# Designing a minibinder against protein YrdA

Target, protein YrdA: MIKKYKQYTPIVGKDSYIFPQAVLLGNIEMGENCIVYPNVVIRGEDNKVSIGDNTNIQENSCIHTEIGIDVNIGKNVTIGHNAIVHGCTIADDCIIGMGAIVQNGVVIEKNCIIGAGAIVPQNMIVPEGHIAYGVPAKIIRKLKKEDYEEIKESTEEYQQYRKQLLNE

Starting binder: GLSPAEKERQNRARAAEKYKIAYKTYLEVGFSPEEAKQRAQRLVREAQARFDKDMAKERVRALLLALGLPPPQ

Computed backbone of the complex, before any changes:
Amino acid sequence: MIKKYKQYTPIVGKDSYIFPQAVLLGNIEMGENCIVYPNVVIRGEDNKVSIGDNTNIQENSCIHTEIGIDVNIGKNVTIGHNAIVHGCTIADDCIIGMGAIVQNGVVIEKNCIIGAGAIVPQNMIVPEGHIAYGVPAKIIRKLKKEDYEEIKESTEEYQQYRKQLLNE
Amino acid sequence: GLSPAEKERQNRARAAEKYKIAYKTYLEVGFSPEEAKQRAQRLVREAQARFDKDMAKERVRALLLALGLPPPQ
Repeated sequence: MIKKYKQYTPIVGKDSYIFPQAVLLGNIEMGENCIVYPNVVIRGEDNKVSIGDNTNIQENSCIHTEIGIDVNIGKNVTIGHNAIVHGCTIADDCIIGMGAIVQNGVVIEKNCIIGAGAIVPQNMIVPEGHIAYGVPAKIIRKLKKEDYEEIKESTEEYQQYRKQLLNE
Repeated sequence: GLSPAEKERQNRARAAEKYKIAYKTYLEVGFSPEEAKQRAQRLVREAQARFDKDMAKERVRALLLALGLPPPQ
């Protein structure tokens, strides 16, 4: 369901697939080839949610701005089931593990993995090419070759699902 | 919601804090002081560019409304 808020109508790029049970409300700009699974809620008001191309957002995840803080999500991002993404920036080529909470002011740079169930504390910066885990999250290590492959494979897998859904 | 002036003030304060946290973080993960500075400056500059773009869109929308014109899509 795509719904206006005041003067803001969600913008969704070409060939993105949004399940009927997902709710996109208000100030949202989503790129091309995205997939948004059931019971996802994305909400922007005066502050904007931006989502780059090829990003997948899995079931029960919640994406919302904070007063004065936009949400910026890059290209080729996987947002796992039941994640909370609130008032933060996630750059290209990241995995946000299922059940993770990304809090206000956080910056996750490109090619990062946030572990399942992690709570990324306010204003934390996760530098390019790192894994962060835990409650509160800590930067654990640099990505290895197989981690970069996991990020790419996740995007590719969900792109195949998107194509199947659009062709049905 | 926040006025444009309030958004500008918050943005400046957040930029300063973001720089400090980023610089410290880059040092902790092994970058040299010079690289940490350059990366922290870049991070803040990229955030500022997004903020400036969004503020420009809001100014155009406000101008169109004041002229009785429909907002851009």

All structures and binding outcomes described here were computed, and none was confirmed by experiment.

## Helix 1 and the target's loops

The first mutant, Ile21Val, was predicted to bind about as tightly as the starting design, which remained the reference. In the binder's first helix, Ile21 packed against the target's Ile125, and valine kept that contact despite being a carbon shorter. Elsewhere, binder Arg61 settled against target Tyr8. The smaller branched side chain apparently covered Ile125 well enough.

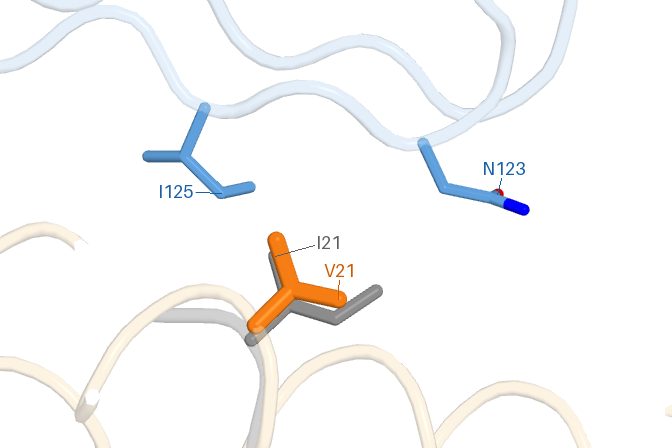
Ile21Val near target Asn123 and Ile125, with the old side chain in gray, the new one in orange and target residues in blue. Throughout, dashed lines are the polar contacts of just the one model drawn; the text counts only contacts that most of the models share.

Carrying Glu17Leu, the binder was expected to attach more firmly, and this mutant became the reference. Glu17, on helix 1, had hydrogen-bonded to the target's Asn123, whereas leucine only grazed it. The contacts alone did not explain the gain. Possibly the bond had not repaid the cost of drawing a charged group out of water, or leucine steadied the helix.

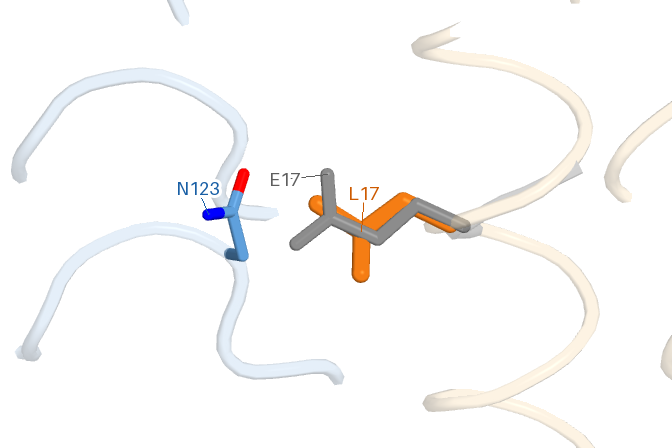
Glu17Leu beside target Asn123.

For Tyr26His, the predicted outcome was no real change in affinity, so tyrosine stayed. Both rings hydrogen-bonded to the target's Glu109 and lay against its Pro127, although histidine no longer packed on Glu109. Meanwhile, binder Arg39 formed a salt bridge with target Glu128, and binder Leu43 met target Val107. Either ring seemed able to combine a flat face with a hydrogen-bond donor.

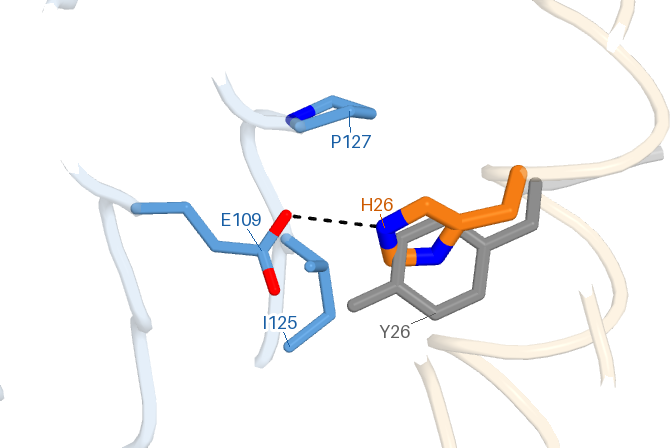
Tyr26His with target Glu109, Ile125 and Pro127.

## Contacts around target Val107 and Ile69

Predicted binding after Leu43Ile was reduced, and the mutation was dropped. In the reference, Leu43 on helix 2 packed against the target's Glu109; isoleucine rested on Val107 instead, and the whole binder shifted. Binder Asp54 gained a hydrogen bond to target Asn47, but binder Leu2 left target Ile67, and binder Arg14 lost its packing and backbone hydrogen bond at target Gly68. Isoleucine is as large as leucine but branches nearer the backbone, so shape was the likely cause.

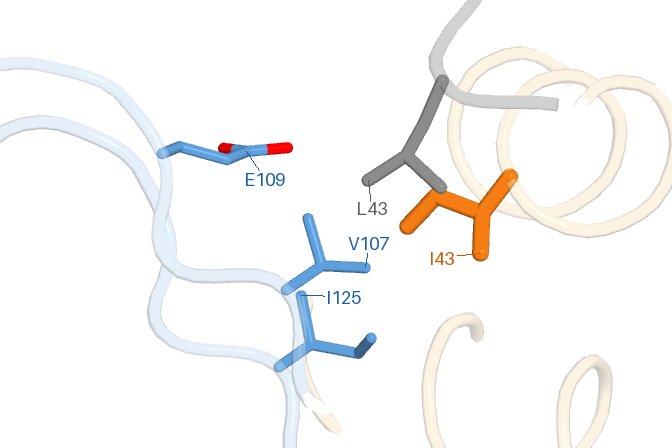
Leu43Ile among target Val107, Glu109 and Ile125.

With Leu43Trp, modelled binding deteriorated sharply, and leucine was again retained. Tryptophan also exchanged the target's Glu109 for Val107, while binder Lys18 lost its own packing on Val107. Together, these mutants suggested that being hydrophobic was not enough at position 43: neither a different branch point nor a large ring reproduced leucine's fit.

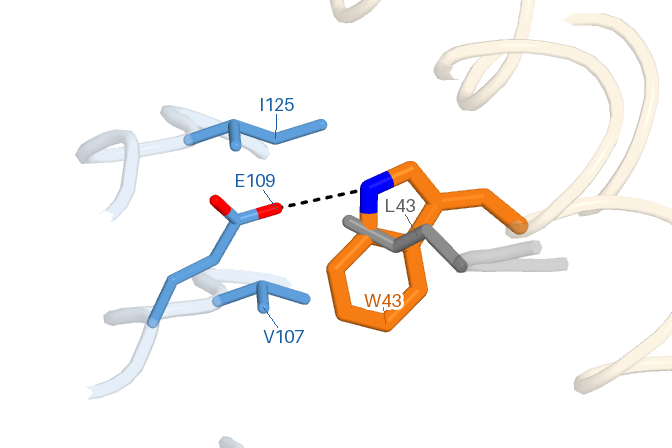
Leu43Trp among target Val107, Glu109 and Ile125.

The Arg14Trp mutant was predicted to bind less tightly than the reference and was set aside. From helix 1, Arg14 had hydrogen-bonded to the backbone of the target's Ile67 and Gly68 while packing on Gly68 and Ile69. Tryptophan kept Ile69 and reached target Asn123, but gave up the backbone bonds, and binder Lys18 came away from target Val107. Arginine's flexible stem and donor-rich tip probably suited this loop better than a rigid ring.

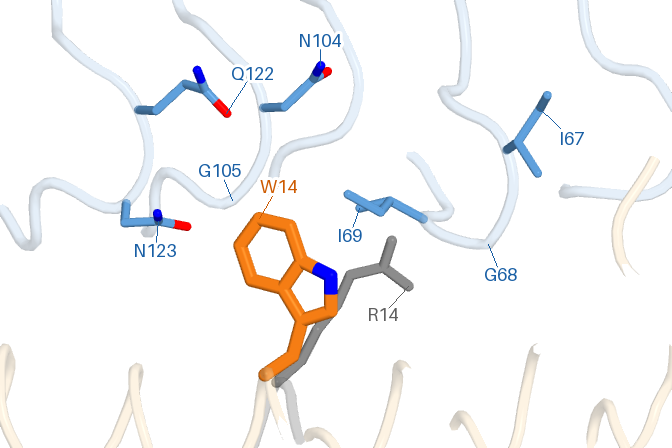
Arg14Trp with nearby target residues, including Ile67, Gly68, Ile69 and Asn123.

## Positions along both helices

Carrying Glu58Ala, the binder was expected to attach with about equal firmness, leaving the reference unchanged. Neither glutamate nor alanine at this helix 2 position held a steady contact with the target, which probably explained why trimming the side chain mattered so little.

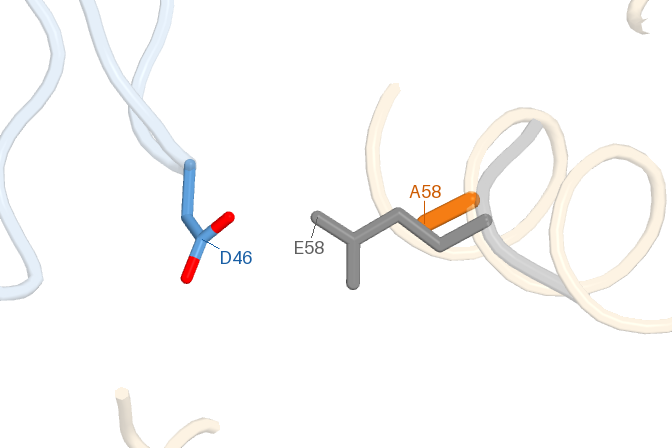
Glu58Ala with target Asp46.

The prediction for Ala22Trp was a large loss of affinity, and the mutation was discarded. Ala22, on helix 1, had only brushed the target's Ile125. With tryptophan there, the complex could not be modelled with confidence, so its contacts could not be read. A plausible inference was that the ring had no room and disturbed either the interface or the binder's own fold.

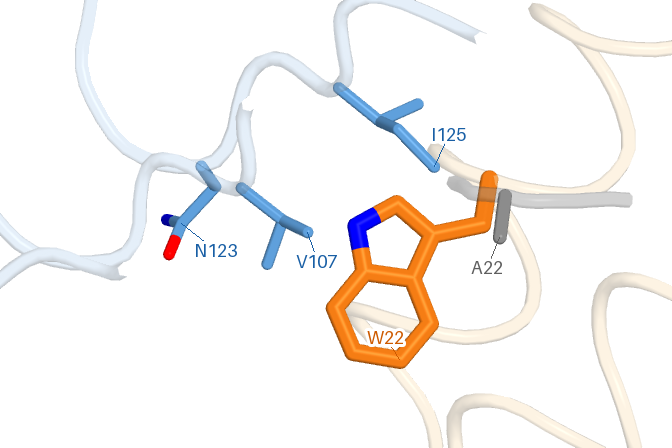
Ala22Trp near target Val107, Asn123 and Ile125.

After Gln38Glu, computed binding was essentially unchanged, and glutamine stayed. This helix 2 position made no lasting contact with the target in either form, so the added negative charge presumably had little there to attract or repel.

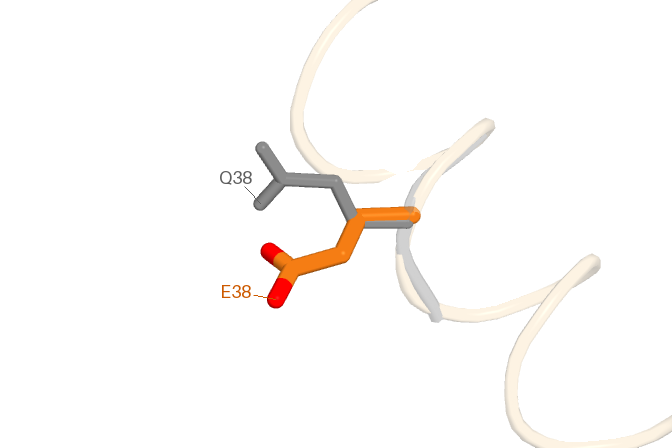
Gln38Glu, with no target residue close enough to be drawn.

With Arg61Lys, predicted binding held steady, and the reference kept arginine. Arg61, further along helix 2, had lightly touched the target's Gln7, while lysine found no regular partner. The swap preserved the positive charge and gave up a contact that seemed to contribute little in this design.

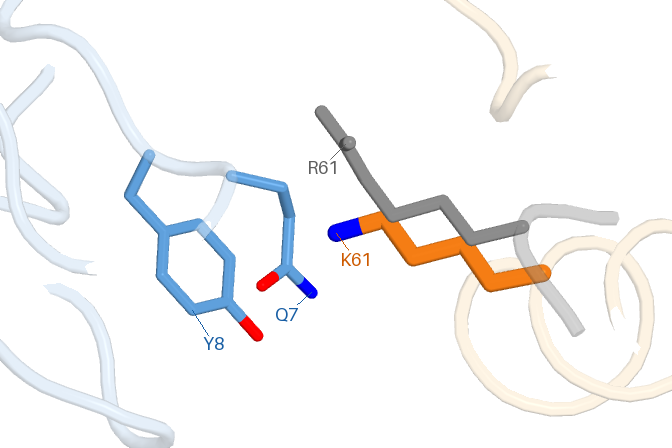
Arg61Lys near target Gln7 and Tyr8.

## The hydrophobic face of helix 1

The Val29Ala mutant was predicted to bind less tightly, so valine remained. Val29 had packed against the target's Pro127, His130 and Ile139. Alanine lost Ile139 and barely reached the others. Further away, binder Arg14 stopped packing on target Gly68, as did binder Lys18 on target Val107. Valine's methyl branches probably filled this patch and helped seat the whole helix.

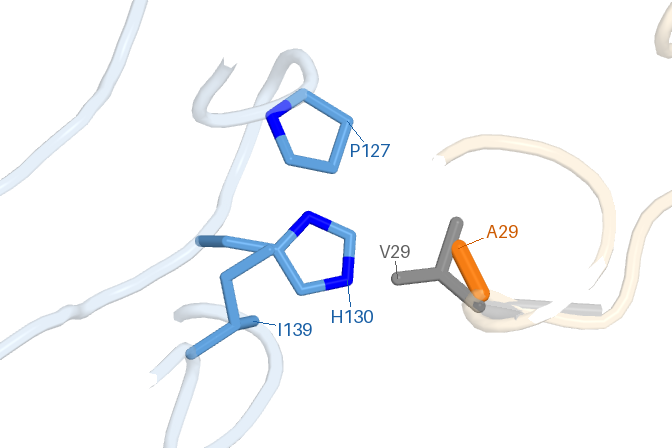
Val29Ala facing target Pro127, His130 and Ile139.

Carrying Ile21Phe, the binder was expected to attach less firmly, and the mutation was not kept. Isoleucine and phenylalanine both packed on the target's Asn123 and Ile125, so the contacts offered no explanation. Since valine had been tolerated earlier, the site may have preferred a compact aliphatic group to a broad ring.

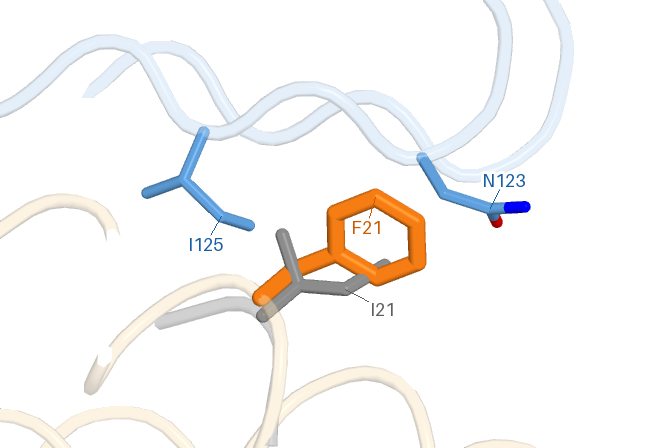
Ile21Phe against target Asn123 and Ile125.

## Polar and charged side chains

For Asp54Asn, the predicted outcome was a gain of affinity, making this mutant the new reference. On helix 2, Asp54 had sat close to the target's Asp70, placing like charges together. Asparagine, similar in size but neutral, hydrogen-bonded to Asp70 instead, probably turning repulsion into attraction. Binder Lys7 also gained a hydrogen bond to the backbone of target Asp46, and binder Arg61 packed on target Tyr8, although binder Arg14 lost its packing on target Gly68.

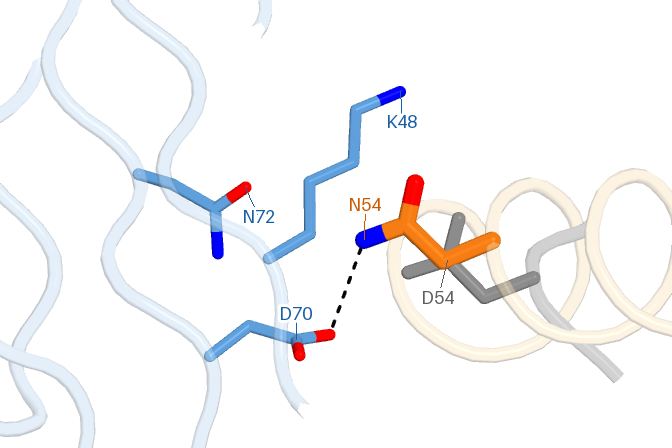
Asp54Asn with target Lys48, Asp70 and Asn72.

Modelled binding improved after Lys57Glu, which was carried into the reference. Lys57, about a helical turn beyond Asn54, had formed a salt bridge with the target's Glu29 while lying near its like-charged Lys48. Glutamate reversed the arrangement, bridging to Lys48 and lying near Glu29. Binder Lys53 also came close to Lys48. Because attraction and repulsion were present in both versions, the contacts did not settle why glutamate did better; pairing with Lys48 may simply have been worth more.

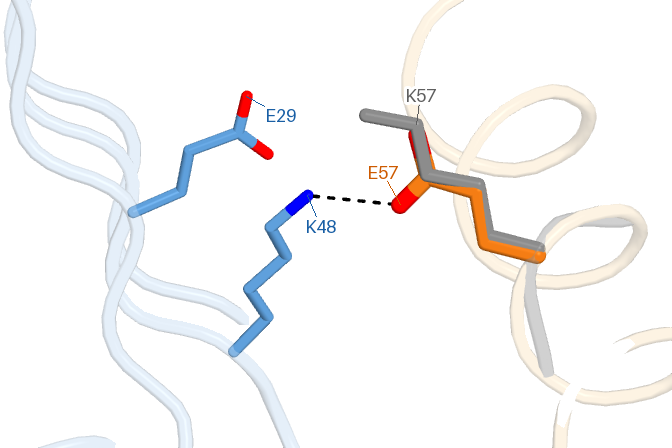
Lys57Glu with target Glu29 and Lys48.

With Lys18Arg, predicted binding held steady, so lysine stayed. In this reference, Lys18 on helix 1 only skimmed the target's Val107 and Ile125, whereas arginine packed on Val107. The target's Asp46 also gained a hydrogen bond from the backbone of binder Leu2 and a salt bridge with binder Lys7. These added contacts brought no clear computed benefit.

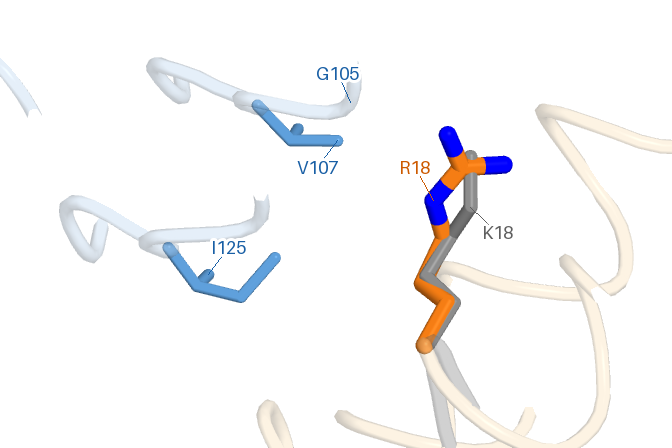
Lys18Arg near target Gly105, Val107 and Ile125.

## The whole interface

The best design combined Glu17Leu, Asp54Asn and Lys57Glu. It had a confidently modelled interface and was predicted to bind far better than the starting design.

Final binder: GLSPAEKERQNRARAALKYKIAYKTYLEVGFSPEEAKQRAQRLVREAQARFDKNMAEERVRALLLALGLPPPQ

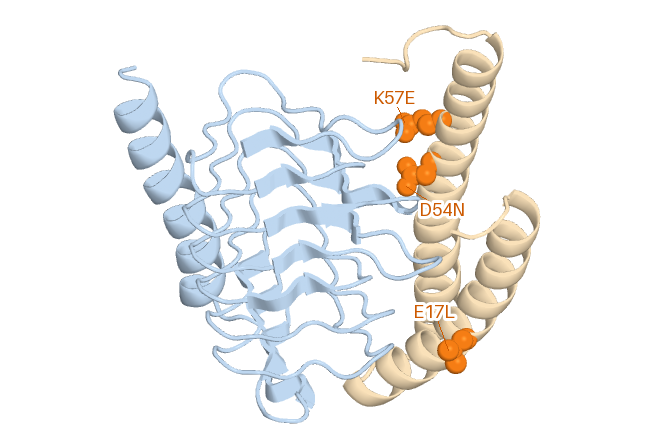
The final complex, with the target in pale blue, the binder in pale orange and side chains that differ from the start as orange spheres.

The predictions favored closely fitted hydrophobic side chains over the target's Val107, Ile125, Pro127 and Ile139. On the binder, that meant isoleucine or valine at 21, valine at 29 and leucine at 43, with Thr25 also packing there and a small alanine at 22. Position 26 accepted tyrosine or histidine, each able to lie on target Pro127 and bond to Glu109. Leucine was preferred to glutamate at 17, and arginine to tryptophan at 14, where it rested on target Ile69 in the final model.

Along helix 2, the predictions favored a neutral hydrogen-bond donor at 54, facing target Asp70, and glutamate at 57, facing target Lys48. Binder positions 18, 38, 58 and 61 tolerated the substitutions tried, although Glu58 and Arg61 both engaged target Tyr8 in the final model. The choices to avoid, on these predictions, were large rings at binder positions 14, 21, 22 and 43, isoleucine at 43, alanine at 29, and a negative charge at 54.